The target is a DUF2846 domain-containing protein from Betaproteobacteria.

Target sequence: MNFTRRVLPLLAIVLLAGCASGVKHADMKSSMPTIKPGEGRIYFLRSSSMMGAAIQPTIMLDGQAVGQSMPGGFFYVDRPAGNYKVSGATEVERSLSLTLAAKEVKYVRSSISFGVVAGRVNFDLMESAAAEAELAGLAYTGGPKK

Starting minibinder: QSPAEEFNDMLDDIVERAKKKGLKDPEAFRKNLQKYAKPFVKLGKEKRKEFAAGMEKQFQNFLKELQ

Every structure and outcome here reflects a computed prediction of the interface, and none is a laboratory measurement.

## Design 1: N32H and F51V

The binder's N32, in helix 2, hydrogen-bonds to the backbone of target G115 and A118, while its F51, in helix 3, rests against target M50 and M51. Together the mutations are expected to hurt, so the starting design remains the incumbent, the best so far. No reliable binding arrangement emerges. Valine may be too short to reach the methionines, but histidine could share the blame.

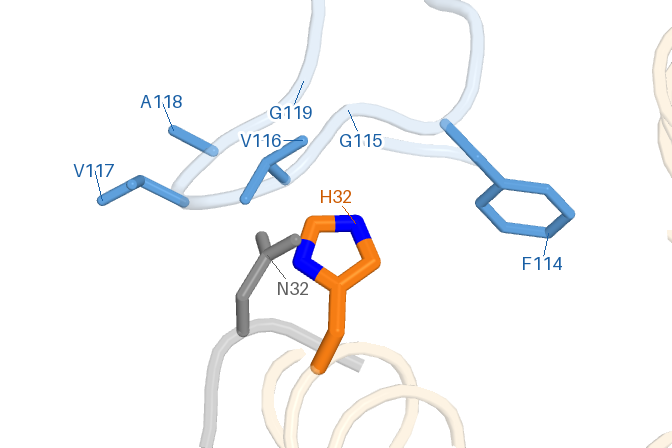
N32H beside target residues F114 through G119, with the old side chain gray, the new one orange and the target's residues blue. Dashes in these pictures mark polar contacts in a single prediction; only those that persist from model to model count as bonds in the text.

## Design 2: N32F and Q58E

Phenylalanine replaces the hydrogen-bonding N32, and glutamate replaces Q58, which lies in helix 3 against target S113 and F114. This pair is expected to help greatly, and the design becomes the incumbent.

F32 spreads over target I55 and the loop from F114 to G119, while E58 keeps the glutamine's partners. Elsewhere in the binder, K35 gains target I55, F29 loses target V116, and Y36 loses its hydrogen bonds to target G52 and I112. A broad ring plausibly suits this nonpolar loop, whose glycines let it approach closely, although the effects of the two mutations cannot be separated.

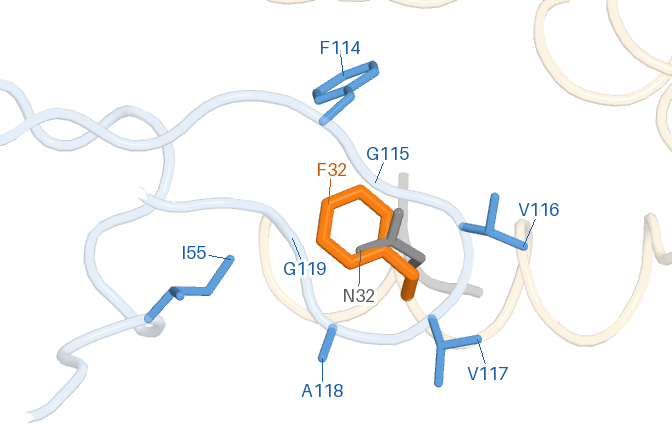
N32F with target I55 and F114 through G119.

## Design 3: V41I and E65V

The binder's V41, in helix 2, has no lasting contact with the target; E65, late in helix 3, forms a salt bridge with target R120. The mutations are expected to help, and both join N32F and Q58E in the new incumbent.

I41 still lacks a steady partner, and V65 only grazes target R120. The gains appear elsewhere: binder F29 regains target V116 and forms a backbone hydrogen bond with it, and binder K35 reaches target A54. The helices may settle differently, but contacts at the mutated sites do not explain the improvement.

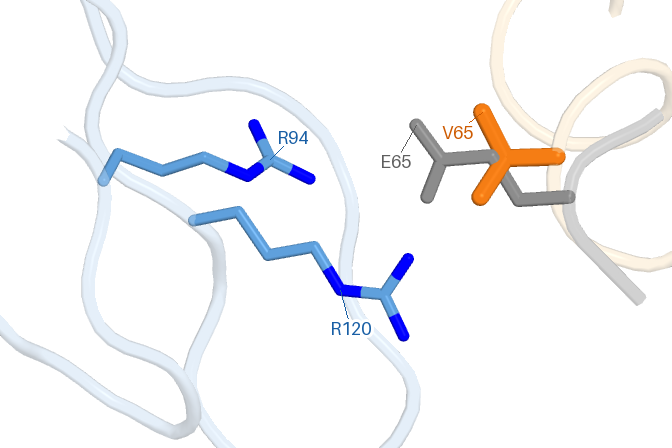
E65V with target R94 and R120.

## Design 4: A28Y and V65H

Both binder positions are peripheral: A28, in helix 2, brushes target V116 and V117, and V65 brushes target R120. Enlarging them is expected to hurt badly, and the incumbent stays. The binder cannot be placed with confidence. Tyrosine may crowd the target loop, or histidine may sit poorly beside the arginine.

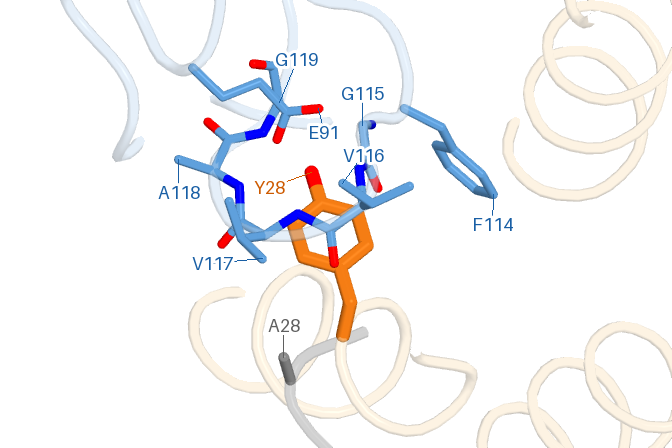
A28Y, laid onto the incumbent's pose, with target E91 and F114 through G119.

## Design 5: L43F and F62L

L43, in a binder loop, touches target M50, and F62, in helix 3, covers target F114, G115 and V116. Exchanging their side chains is expected to hurt severely. No dependable complex is predicted. Since both sites remain hydrophobic, shape probably matters at one or both.

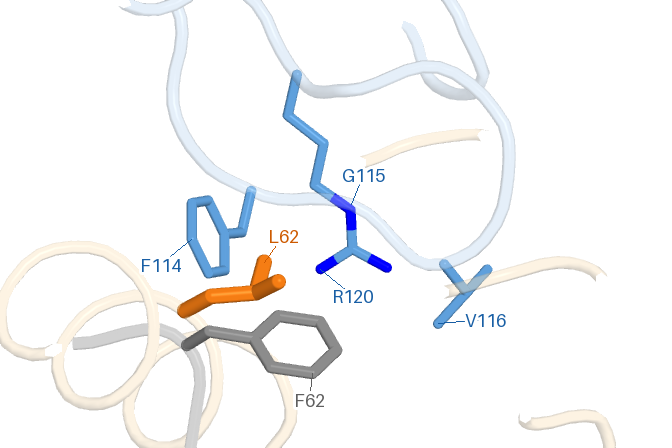
F62L on the incumbent's pose, near target F114, G115, V116 and R120.

## Design 6: K35N and V65I

The binder's K35, in helix 2, leans on target A54 and I55, while V65 just reaches target R120. These mutations are expected to make little difference, and neither is kept. N35 makes only glancing contact with the lysine's partners, and I65 remains marginal. Close packing by K35 therefore seems dispensable.

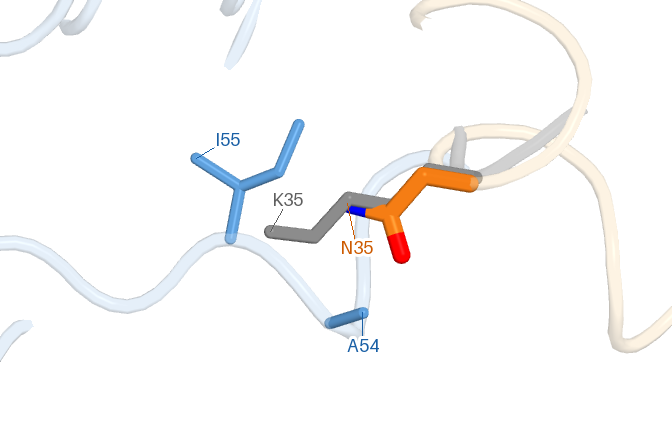
K35N beside target A54 and I55.

## Design 7: P39A and E58Y

P39, in the binder's helix 2, meets target M50, and E58 lies along target S113 and F114. The combination is expected to hurt substantially, leaving the binder's position unresolved. Alanine may lose the fit of the proline ring, or tyrosine may be too bulky where glutamine and glutamate both fit.

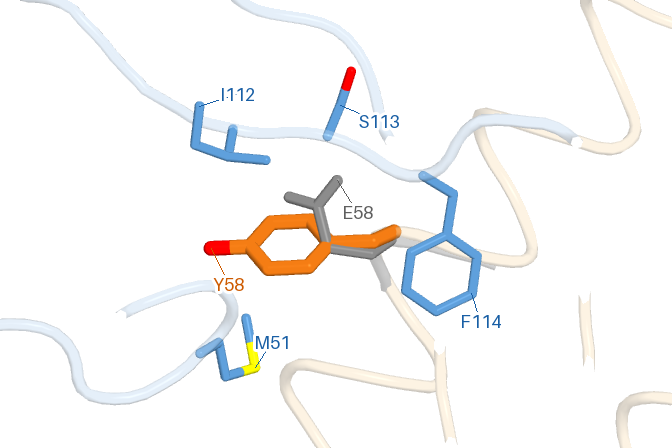
E58Y on the incumbent's pose, with target M51, I112, S113 and F114.

## Design 8: F29Y and K35Y

The binder's F29, in helix 2, contacts target F114 through V116 and shares a backbone hydrogen bond with V116; K35 touches target A54 and I55. Tyrosine at both sites is expected to hurt greatly.

Y35 keeps the lysine's partners and adds a hydrogen bond to the backbone of target A54, and binder E58 gains target M51. However, Y29 retains only its packing against target V116, and binder F32 loses target I55. The added hydroxyl may push the ring at position 29 off the loop, at a cost the new contacts do not repay.

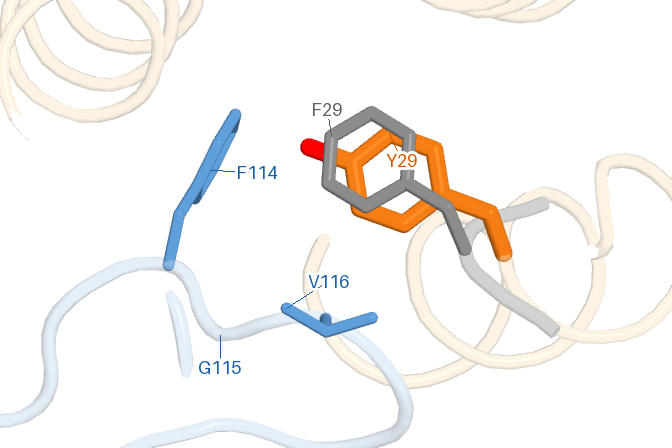
F29Y beside target F114, G115 and V116.

## Design 9: F32V and F62N

The binder's F32 and F62 both press on target F114 and G115, among other loop residues. Removing both rings is expected to hurt sharply. There is no trustworthy arrangement to inspect, but a short valine and a polar asparagine would presumably leave much of this greasy surface uncovered.

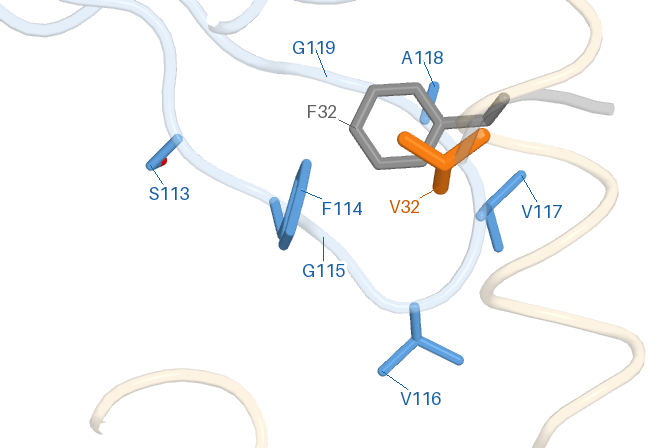
F32V with target S113 through G119.

## Design 10: F29R and F32Y

Neighbours on helix 2, the binder's F29 and F32 together span the target loop from F114 to G119. Their replacement is expected to hurt a great deal, and the prediction settles on no clear complex. Burying a charge or a hydroxyl against nonpolar residues is a likely cost.

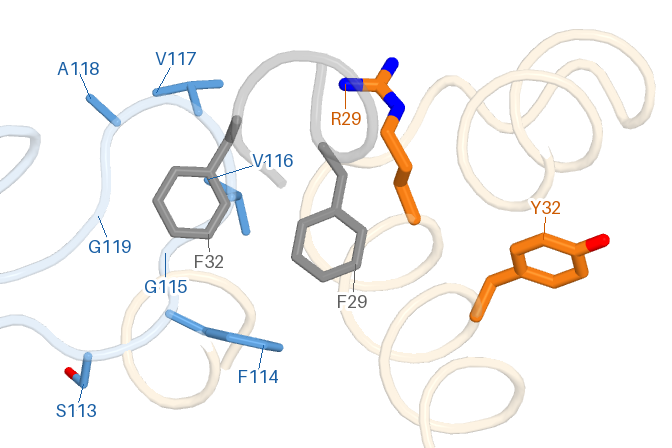
F29R and F32Y on the incumbent's pose, with target S113 through G119.

## Design 11: F29Q and F62K

From different helices, the binder's F29 and F62 converge on target F114, G115 and V116. Glutamine and lysine here are expected to hurt severely. Their contacts are uncertain, but flexible, water-seeking side chains are probably poor substitutes for flat hydrophobic rings.

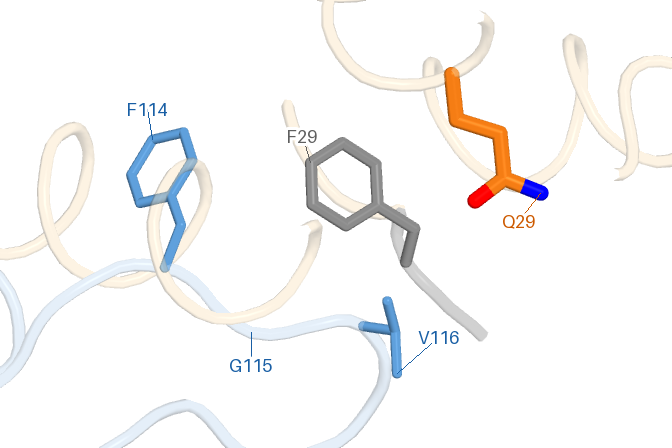
F29Q on the incumbent's pose, beside target F114, G115 and V116.

## Design 12: F32N and P39V

The binder's F32, which covers target I55 and much of the F114 loop, reverts to asparagine, and P39, against target M50, becomes valine. The pair is expected to hurt greatly, and no convincing placement results. This fits the apparent value of F32 in design 2, though losing proline may also contribute.

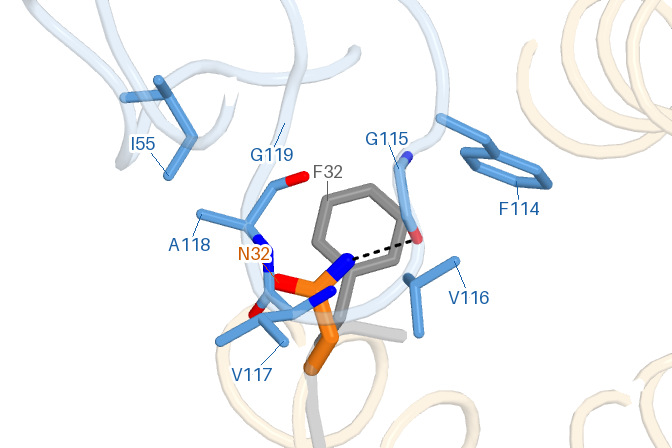
F32N with target I55 and F114 through G119.

## Design 13: K47E and F51V

In the binder's helix 3, K47 has no consistent target partner, whereas F51 sits against target M50 and M51. Mutating both is expected to hurt badly. As in design 1, which shares F51V, the complex is poorly defined. That casts suspicion on losing the ring, without clearing the charge reversal.

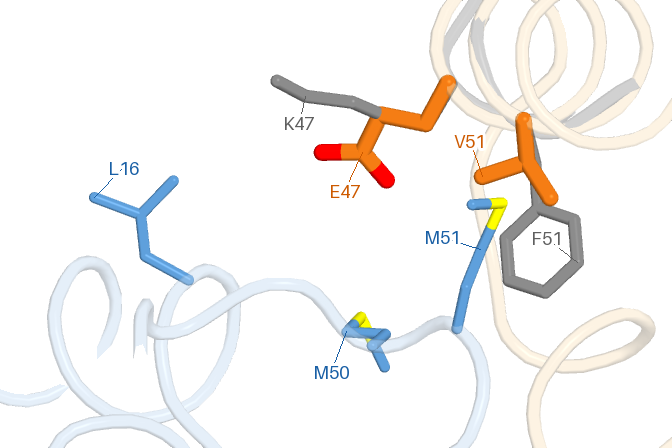
K47E and F51V on the incumbent's pose, with target L16, M50 and M51.

## Design 14: F29V and L43I

The binder's F29 lies on target F114 through V116, and L43 on target M50. The substitutions are expected to hurt heavily, and the new contacts cannot be read reliably. Both replacements are hydrophobic but branch close to the backbone, so they may lack the reach or shape required.

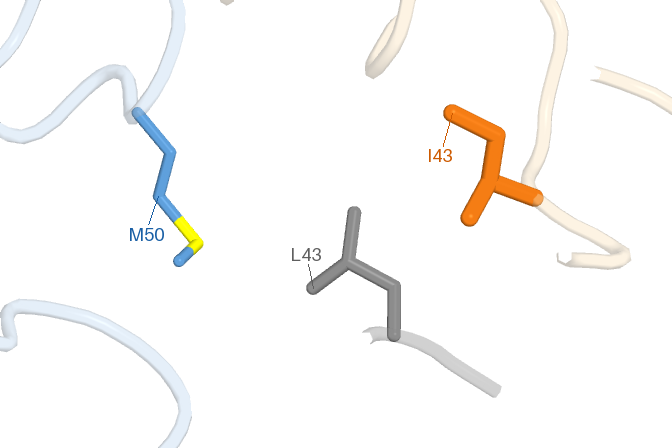
L43I on the incumbent's pose, beside target M50.

## Design 15: L23Y and L43V

These leucines occupy binder loops, with L23 skimming target V116 and L43 meeting target M50. Changing them is expected to hurt greatly.

Y23 now rests against target V116, and V43 still reaches target M50. However, binder F29 and F62 both lose target V116, and the backbone hydrogen bond from F29 disappears. Tyrosine may draw that valine away from better partners, though an effect of V43 cannot be excluded.

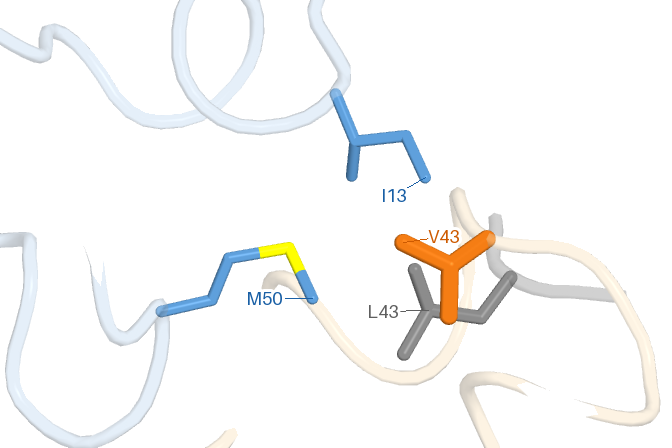
L43V with target I13 and M50.

## Design 16: F32Y and Y36L

Binder F32 covers the target's F114 loop. One helical turn away, Y36 contacts target M51, G52, I112 and F114, hydrogen-bonding to the backbone of G52 and I112. The mutations are expected to hurt severely, with no secure placement of the binder. Leucine cannot supply the side-chain hydrogen bond to target I112, and a hydroxyl at position 32 may be unwelcome, as suspected in design 10.

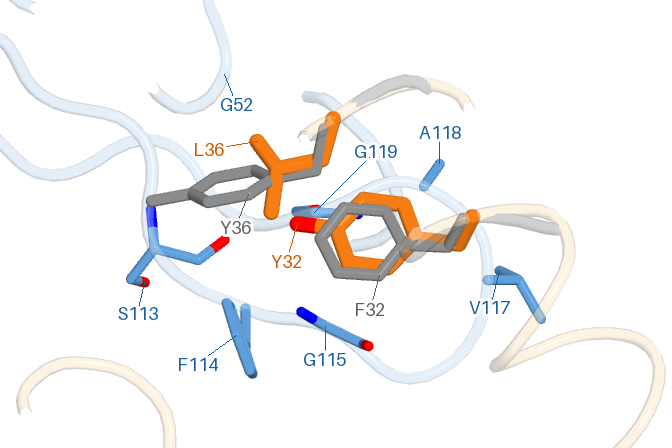
F32Y and Y36L on the incumbent's pose, with target residues including G52, F114 and A118.

## Design 17: E58R and F59V

Adjacent in helix 3, the binder's E58 and F59 both touch target F114, and E58 also meets target S113. This pair is expected to hurt greatly, and the incumbent stands. The binding geometry is uncertain; valine may open a gap beside target F114, or arginine may be too long for its site.

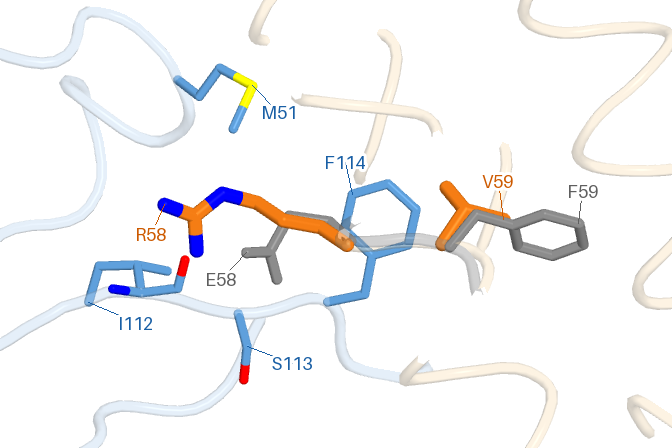
E58R and F59V on the incumbent's pose, with target M51, I112, S113 and F114.

## What the predictions favor

Design 3 is the best overall. Together, its mutations N32F, V41I, Q58E and E65V are expected to help greatly relative to the start, and its interface is predicted with confidence.

Final sequence: QSPAEEFNDMLDDIVERAKKKGLKDPEAFRKFLQKYAKPFIKLGKEKRKEFAAGMEKEFQNFLKVLQ

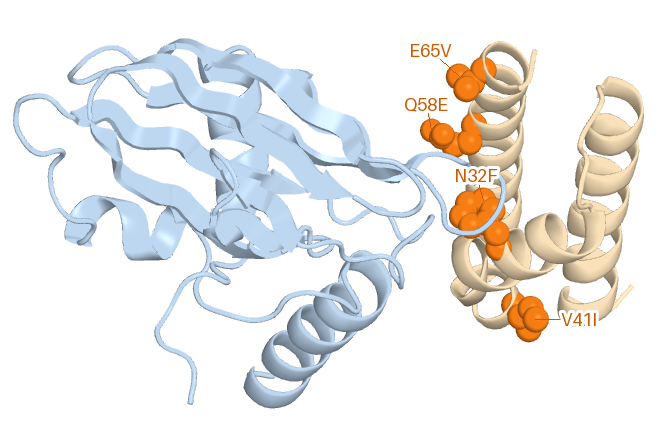
The final complex, with the target pale blue, the binder pale orange and the side chains that differ from the start as orange spheres.

Because mutations come in pairs, preferences at single positions are inferences. Chiefly, the predictions favor a hydrophobic cradle for the target loop from F114 to G119: phenylalanines at binder positions 29, 32 and 62, with the binder's L33, M55 and F59 closing around target F114. Binder Y36 adds a ring and hydrogen bonds to the target backbone. A second nonpolar patch, the binder's P39, L43 and F51, holds target M50, with F51 also reaching target M51.

The binder's edges allow some latitude: lysine or asparagine at 35, glutamate or glutamine at 58, and valine or isoleucine at 65, where a salt bridge appears unnecessary. The predictions argue against shrinking the central rings, giving the phenylalanine sites hydroxyls or charges, reshaping the patch at target M50, or adding bulk beside target V116.